# Reading a nanobody interface with a FadR-family regulator

The target is a DNA-binding transcriptional regulator of the FadR family: MSAEGVSALQAQMTALRAIAPARSGNVFEETIECLLQIIRLGIIPPGQRFPPERELADQLGISRATLREAISELQSAGWVNVRRGRGGGTFVTKSRAEAAAGDAGSGSGVSAGARTKRIDDSPGSGFSPEEVDDTLMWRKVIEIGIAEVAAAQDLTAAQRGQLASALDASRASDMASYRRLDSQLHLTWAQMTGSPSLVRSMVESRTRANKLLERIPMIEPNLVHSHEQHRHIHEAILAGDSEAARSAMAEHLDGTAALLRGFLAAPQ

The starting binder is a nanobody (VHH): QVQLVESGGGLVQPGGRLRLSCAASGFTDDKYTVQWYRQSPGTERELVAAIYIGSGTTDYGDSVKGRFTISRDNAKTTVYLEMNSLKPEDTATYYCSAFDRYDLYWGRGTQVTVSS

Here is the predicted structure of the unmutated complex.
């Protein structure tokens, strides 16, 4: 396995460990939500396999029976394909996963398709103004703090390699993969903090933010700003410059918020 | 202060052409995107085309790709949308928009009507 393959696997495993079951109330629906988070954030990319069911169930803190039921529901809704036998497993569907990345939905247990139907609505239909404001505020506090803390860490050569690989992947992304690779870049910054709690916070922040951003057109010229801002954040973290990392992240998040709010205020 | 002024809309027959202009002023550098959106009554606003002023990088909506061309003048103060092979479904209000990393701006819109 190449050094790049090892770094990507390490990032994937760290992100999986940060995703935890919510509460014990409705374990089945929470399991579906966790698996959808994994797919939507690109922790397991399209065409790739989830960990074996036993291992995944242990990691999520649920029974294998509950996991199997959730996987069955996701397969029925077209999110995964289950293959039996040697070399088998649960694979993220390529076409459905890409469509689903645009259609993030509710926590309903009926079908993943039904849960994603709400993401197609305007923020007013599926998100209250208060929820939008809360998401943007929370994202700003969490992600700026993460950048600041990440810059304060003594990063190993392997961690520096992970950062470089995530930045390169995001920069090389196309329109279909940008949202996933952008999320992975932000998650990699959170991983540099060494804090499982901050990684979980970043997962939640990215999940909620992506649902909002899927409501507005993603256009390649606007991504030019994001790529430049990502580079500045990256450089600040590698330089150990916490104040520069804070400022660069703030600029990035404020620009995204302005784009979203400006689109929501568009003349009707 | 930023101002976006659209012009060039009008009535045209199917298969015809139009050129829309967006005069953009008040920007302090060339690090911004100009975008054309369109909207018909009862529909969602649809991306038509976009250009990054600094590099000239462009993007197009699927429904207009190959028929419409976005460009900018040499002074980088006016953005054009050349609309060819116009169809009745291109009938809409066309809005110029700009994004400068800090704010998203909207023009007032210009009407394009394609009918026989």
């Amino acid at each position: 396995m190449s050094a790049e393959g090892v770094s990507a696997l390490q990032a994937q495993m760290t992100a999986l460990r940060a995703i935890a079951p919510a509460r014990s109330g409705n374990v089945f629906e929470e399991t579906i939500e966790c698996l959808l988070q994994i797919i939507r954030l690109g922790i397991i990319p399209p065409g790739q396999r989830f960990p074996p069911e036993r291992e995944l169930a242990d990691q999520l803190g649920i029974s294998r029976a509950t996991l199997r039921e959730a996987i069955s529901e996701l397969q029925s809704a077209g999110w995964v394909n289950v293959r039996r036998g040697r070399g088998g497993g649960t694979f993220v569907t390529k076409s459905r996963a890409e469509a689903a990345a645009g259609d993030a939905g509710s926590g309903s247990g009926v079908s993943a398709g039904a849960r994603t139907k709400r993401i197609d609505d305007s923020p007013g239909s599926g998100f209250s103004p208060e929820e939008v404001d809360d998401t943007l505020m929370w994202r700003k506090v969490i992600e700026i703090g993460i950048a600041e803390v990440a810059a304060a860490q003594d990063l190993t050569a392997a961690q520096r390699g992970q950062l470089a690989s995530a930045l390169d992947a995001s920069r090389a992304s196309d329109m279909a993969s940008y949202r996933r690779l952008d999320s992975q870049l932000h998650l990699t910054w959170a991983q540099m903090t060494g804090s499982p709690s901050l990684v979980r916070s970043m997962v939640e922040s990215r999940t909620r933010a992506n649902k909002l951003l899927e409501r507005i057109p993603m256009i390649e010229p606007n991504l030019v700003h994001s790529h430049e801002q990502h580079r500045h954040i990256h450089e600040a973290i590698l330089a150990g410059d916490s104040e520069a990392a804070r400022s660069a992240m703030a600029e990035h998040l404020d620009g995204t918020a302005a784009l979203l709010r400006g689109f929501l205020a568009a003349p009707q | 202060q930023v101002q976006l002024v659209e012009s060039g809309g009008g009535l045209v027959q199917p298969g015809g052409r139009l050129r829309l202009s967006c005069a953009a002023s008040g920007f302090t550098d060339d690090k911004y995107t100009v975008q054309w959106y369109r909207q018909s009554p009862g529909t969602e606003r649809e991306l038509v085309a976009a250009i990054y002023i600094g590099s000239g990088t462009t993007d197009y909506g699927d429904s207009v790709k190959g028929r419409f061309t976005i460009s900018r003048d040499n002074a980088k103060t006016t953005v054009y949308l050349e609309m060819n092979s116009l169809k009745p479904e291109d009938t809409a209000t066309y809005y110029c928009s700009a994004f400068d990393r800090y704010d998203l701006y909207w023009g007032r819109g210009t009407q394009v009507t394609v009918s026989s």

The nanobody starts out covering two stretches of the target: Pro217 to His225, where a loop enters a helix, and the largely helical Gly255 to Pro267. Residues are numbered sequentially along each chain, not by an antibody scheme.

Every structure and binding effect here is computed rather than measured. Each round makes one or two swaps in the parent, the best design so far.

## The three CDRs across the site

Problem: Following Y32F and L104T, how does predicted binding compare with the parent's?

Solution: It is far worse. In the parent, CDR1's Tyr32 only grazes target His225, while CDR3's Leu104 nestles against target Leu259, Gly262 and Phe263. The variant cannot be placed reliably. Small, polar threonine may suit that greasy patch poorly, but the swaps are not tested separately.

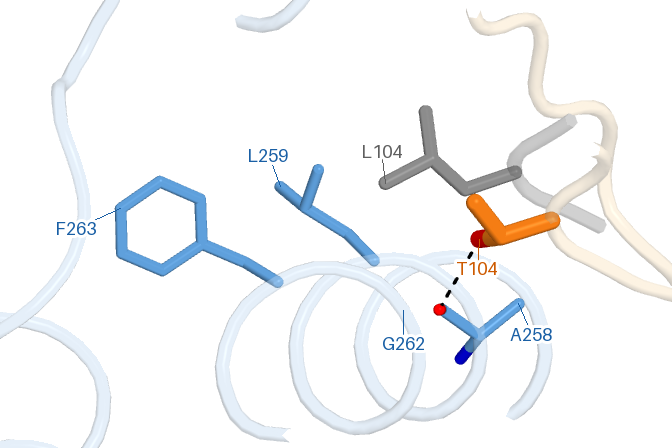
L104T beside target Leu259, Gly262 and Phe263, with the old side chain gray, the new one orange and target residues blue. Dashes in these pictures mark polar contacts in a single prediction; the text follows the consensus of the predictions, so the two can differ.

Problem: What is the computed binding verdict on Y52S with D59Y?

Solution: Unfavorable, with much weaker binding predicted. In CDR2, Tyr52 covers target Pro221, Val224 and His225, and Asp59 hydrogen-bonds to the backbone of target Glu220. No dependable binding geometry emerges. Either removing the ring or replacing the compact carboxylate could be responsible.

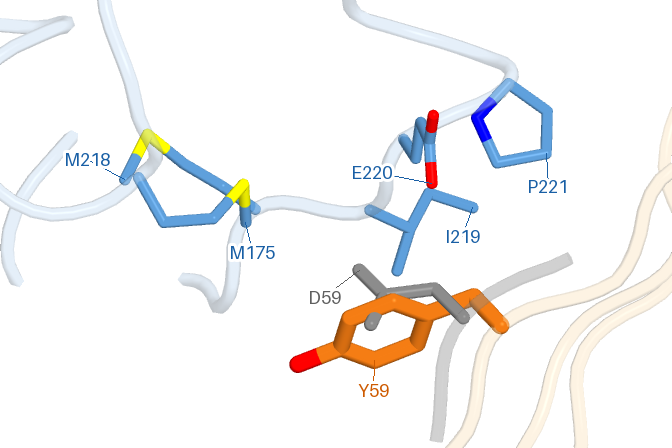
D59Y near target Ile219, Glu220 and Pro221.

Problem: Is the variant with A50S and D59G predicted to be the better binder?

Solution: No, it is predicted to be far worse, and its placement is uncertain. CDR2's Ala50 lies against target Pro221, where serine would add polarity. Glycine leaves position 59 without a side chain to reach target Glu220. Both losses are plausible causes.

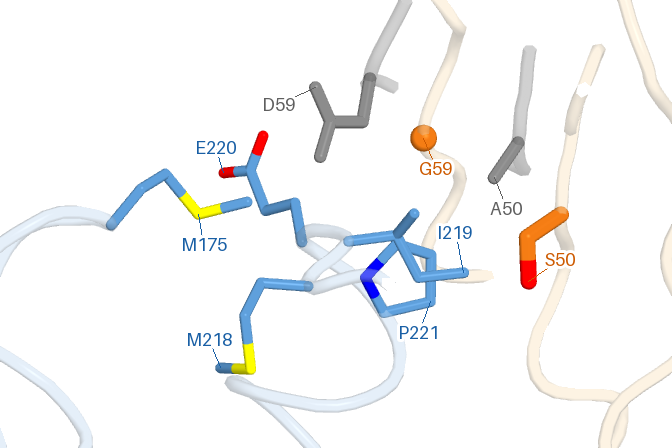
A50S and D59G near target Ile219, Glu220 and Pro221.

Problem: Do Y52F and L104A make this a weaker binder in the model?

Solution: Yes, much weaker, with no trustworthy complex to inspect. Phenylalanine keeps the ring that meets target Pro221 but drops the hydroxyl. Alanine removes most of the side chain touching target Leu259 and Phe263, which looks the greater loss, though that is an inference.

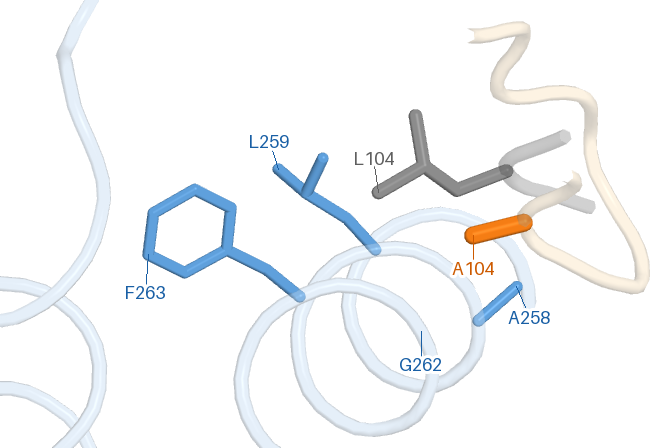
L104A facing target Leu259, Gly262 and Phe263.

## Around target Glu220 and His225

Problem: Determine whether T57I retains, exceeds or falls short of the parent's predicted binding.

Solution: It exceeds it. CDR2's Thr57 rests against target Glu220, and isoleucine does the same, so the contacts alone do not explain the gain. A larger nonpolar branch may cover the carbon portion of the glutamate better. The T57I variant becomes the parent.

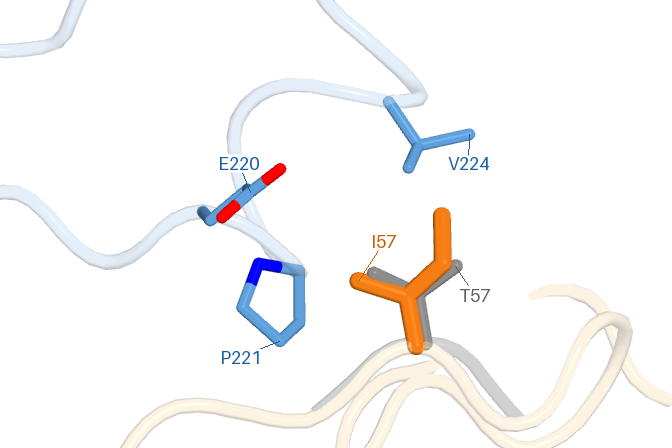
T57I beside target Glu220, Pro221 and Val224.

Problem: Following R101Y and D103K, how does predicted binding compare?

Solution: It is better, and both CDR3 swaps carry forward. Arg101 leans on target His225. Tyrosine keeps that contact, adds target Asn222 and hydrogen-bonds to the backbone of target Pro221, although binder Tyr52 loses touch with His225. Position 103 skims target Ala258 with either charge. The tyrosine's new contacts offer the likelier explanation, but the charge reversal may contribute.

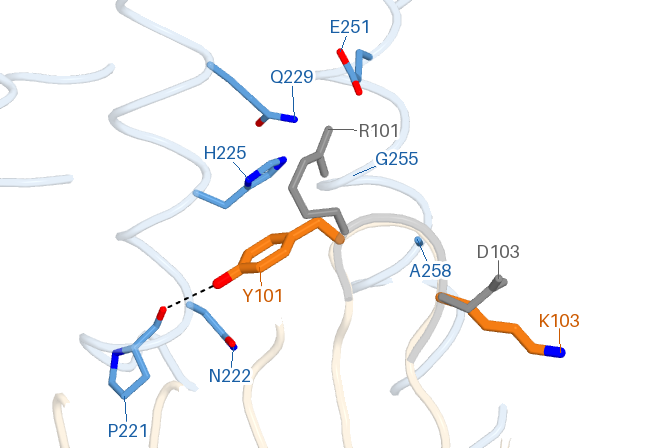
R101Y and D103K with target Pro221, Asn222, His225 and Ala258.

Problem: What is the computed verdict on D59G alone?

Solution: Unfavorable, with weaker binding predicted. In this parent, Asp59 forms a salt bridge with target Lys117, hydrogen-bonds to the Glu220 backbone and touches Pro221. Glycine merely brushes Glu220. Binder Arg45 also loses its hold on target Ile119, while Leu47 and Ala50 pick up contacts with target prolines. This single swap suggests that the carboxylate is a useful anchor, and Asp59 stays.

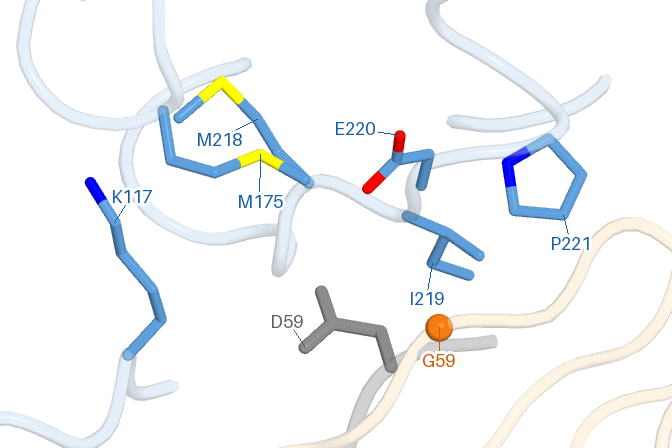
D59G among target Lys117, Glu220 and Pro221.

## The Pro221 turn and the Leu259 helix

Problem: Is the variant with T33I and F99A predicted to be the better binder?

Solution: No, it is predicted to be far worse and has no reliable placement. CDR1's Thr33 touches target Pro221 and hydrogen-bonds to Asn222, a bond that isoleucine's side chain cannot make. CDR3's Phe99 covers target Ala258 and Leu259, where alanine would probably leave a gap. Either could account for the drop.

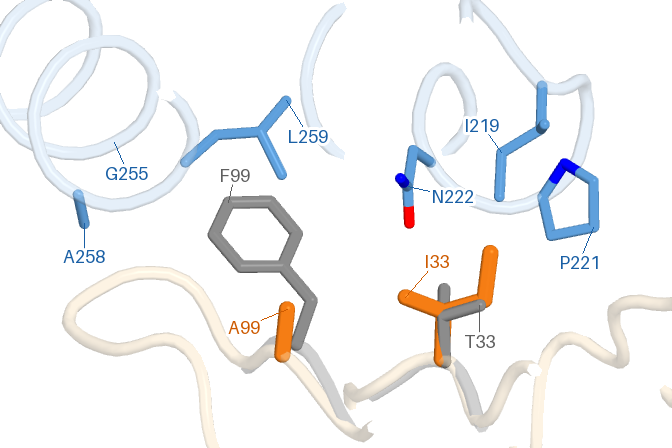
T33I and F99A overlaid on the parent's pose, with target Pro221, Asn222, Ala258 and Leu259.

Problem: Do Y101R and L104A weaken predicted binding?

Solution: Yes, greatly, and the model cannot settle on a complex. The swaps remove the tyrosine that bonds to target Pro221 and the leucine that meets Gly262 and Phe263. Since the starting design docks with Arg101, suspicion falls more on Ala104, which also appears in round 4.

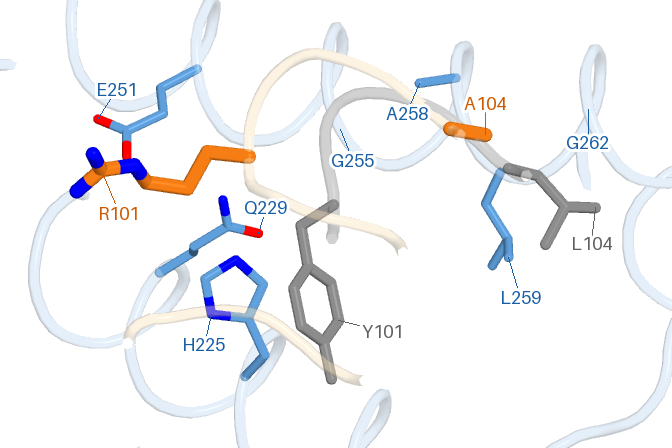
Y101R and L104A near target His225, Leu259 and Gly262.

Problem: Determine whether Y101W with K103L retains, exceeds or falls short of the parent's predicted binding.

Solution: It retains it, and the parent stays. Tryptophan keeps the contacts with target Asn222 and His225 but loses the hydrogen bond to Pro221. Leu103, like lysine, hardly reaches target Ala258. That bond and that charge seem dispensable, unless the swaps offset each other.

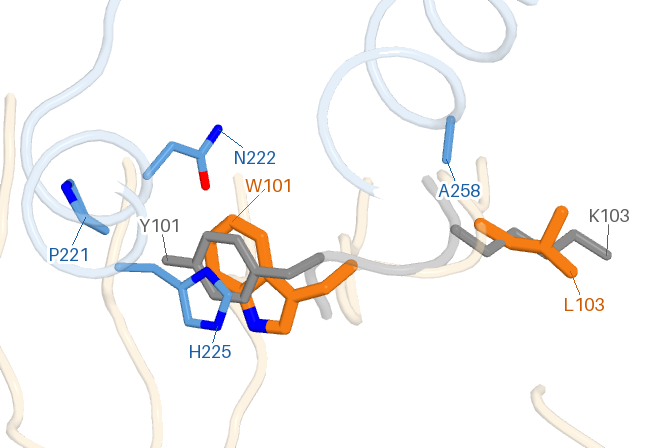
Y101W and K103L with target Pro221, Asn222, His225 and Ala258.

Problem: Following Y52W and L104I, how does predicted binding compare?

Solution: It is far worse, with the binder's position left in doubt. Tryptophan may be too bulky where Tyr52 meets target Pro221 and Val224. Isoleucine is as greasy as Leu104 but branches nearer the backbone, which might alter the fit against target Gly262 and Phe263. Neither effect is isolated.

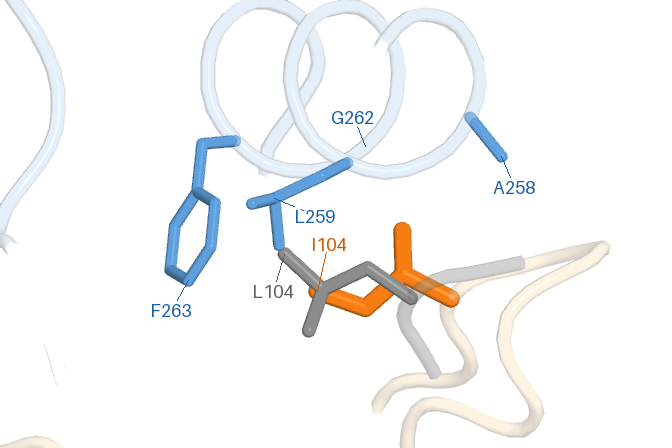
L104I opposite target Leu259, Gly262 and Phe263.

Problem: What is the computed verdict on Y52S with Y101N?

Solution: Favorable, with stronger binding predicted, so both swaps enter the parent. Ser52 keeps target Pro221 and gives up Val224. Asn101 trades the tyrosine's Pro221 and Asn222 contacts for a hydrogen bond to target His225. In the framework, Glu44 gains a salt bridge and a backbone hydrogen bond with target Arg118, while Arg45 loses its bond to Ile119.

The smaller side chains may let the nanobody settle differently. Because Ser52 is accepted here, D59Y becomes the likelier culprit in round 2, although the parents differ.

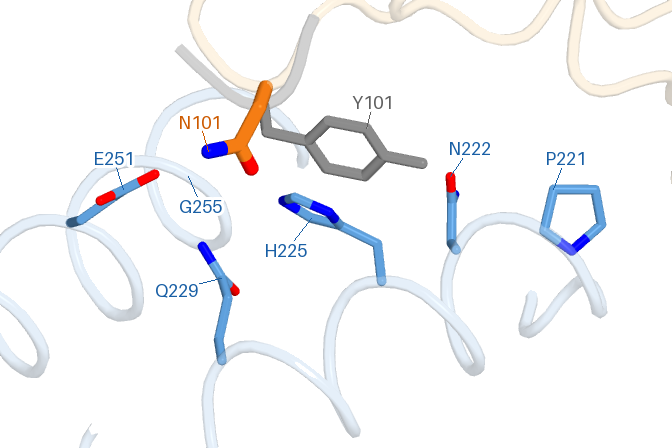
Y101N near target Pro221, Asn222 and His225.

## The flanks of the site, at Glu220 and Phe263

Problem: Is the variant with I57L and L104H predicted to be the better binder?

Solution: No, it is predicted to be far worse. Leu57 keeps the isoleucine's contacts with target Glu220 and Pro221 and adds Val224. His104 still touches target Gly262 and Phe263 but loses Leu259, and binder Glu44 loses its salt bridge to target Arg118. A polar ring on the hydrophobic patch is the more plausible cause, though Leu57 cannot be cleared.

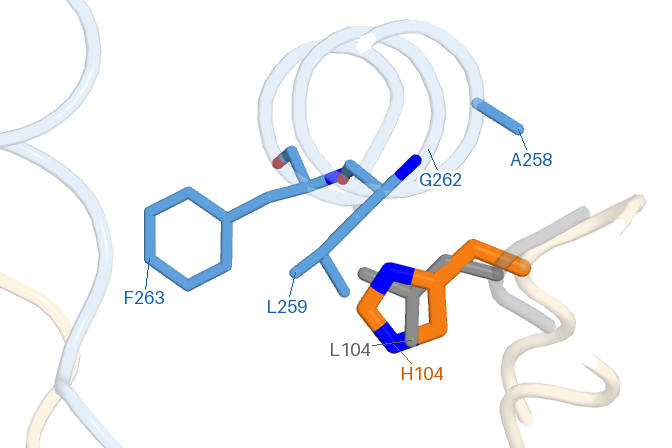
L104H against target Leu259, Gly262 and Phe263.

Problem: Do I57Y and Y102M make this a weaker binder in the model?

Solution: Yes, much weaker, and no credible docking results. Tyrosine may crowd the spot where Ile57 meets target Glu220 and Pro221. CDR3's Tyr102 has only glancing contact with target Ala258, but replacing it could affect the loop's shape.

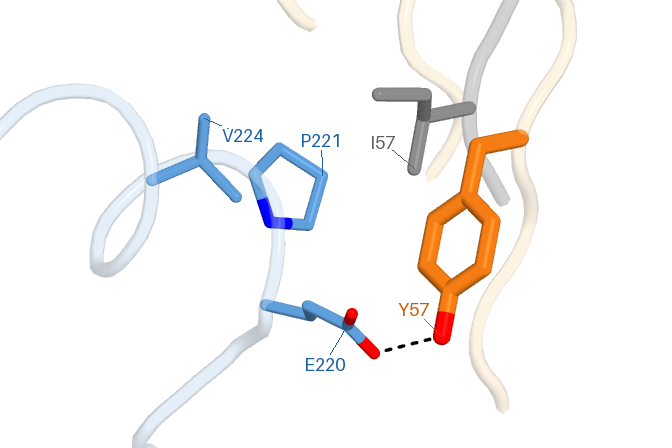
I57Y next to target Glu220, Pro221 and Val224.

Problem: Determine whether T33S with L104V retains, exceeds or falls short of the parent's predicted binding.

Solution: It retains it, so the parent is unchanged. Ser33 only brushes target Pro221 and Asn222, while binder Ala50 gains contact with Pro221. Val104 keeps target Leu259 and Gly262 but loses Phe263. Binder Glu44 and Arg45 also lose their polar links to target Arg118 and Pro267, and the contacts do not explain why this costs so little. Tolerance of branched valine suggests that Trp52 may be the greater problem in round 11.

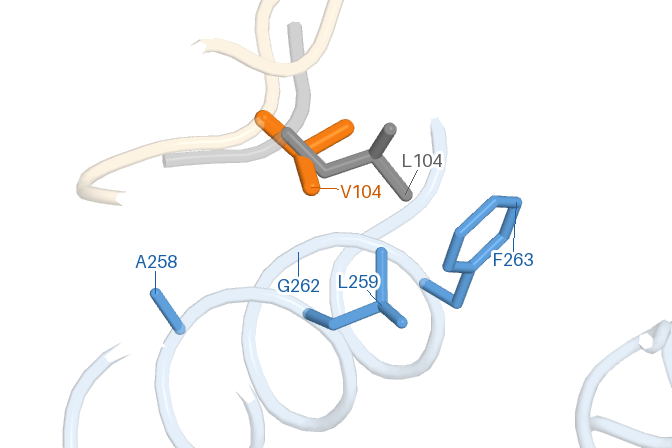
L104V beside target Leu259, Gly262 and Phe263.

## The whole interface

The best design overall comes from round 12: QVQLVESGGGLVQPGGRLRLSCAASGFTDDKYTVQWYRQSPGTERELVAAISIGSGITDYGDSVKGRFTISRDNAKTTVYLEMNSLKPEDTATYYCSAFDNYKLYWGRGTQVTVSS

It differs from the start by Y52S, T57I, R101N and D103K. Its predicted binding is far better, and the modelled interface is moderately confident.

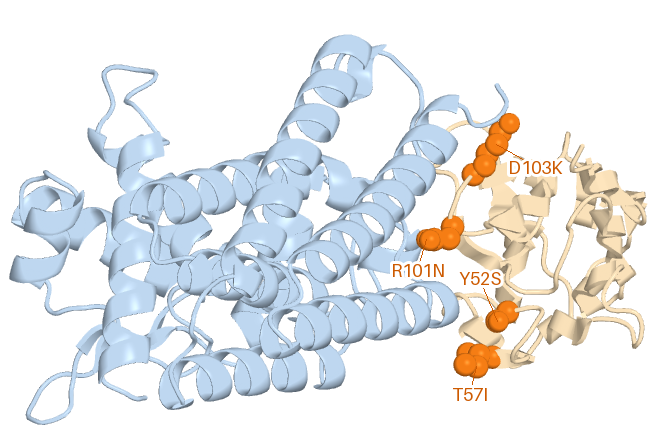
The final complex, with the target pale blue, the binder pale orange and the changed side chains as orange spheres.

The predictions favor nonpolar cover for the target's Leu259–Phe263 patch, supplied by binder Phe99 and Leu104 with framework Tyr37 and Trp106. Position 104 seems to want an aliphatic side chain of moderate size. Leucine is the safest choice and valine is tolerated, while variants with alanine, threonine, histidine or isoleucine fare badly, always alongside a second swap.

At target Glu220 and Pro221, single swaps support isoleucine over threonine at binder position 57 and aspartate over glycine at 59. In the final model, Asp59 bonds to the Glu220 backbone and pairs with target Arg115, while binder Glu44 pairs with target Arg118. The predictions also favor small Ser52 together with Asn101, which hydrogen-bonds to target His225. Position 33 accepts threonine or serine, and position 103 contributes little direct contact.

The predictions argue against removing the carboxylate at 59 and, less firmly, against shrinking 99 or 104 to alanine, making 104 polar, or introducing tryptophan at 52 or tyrosine at 57.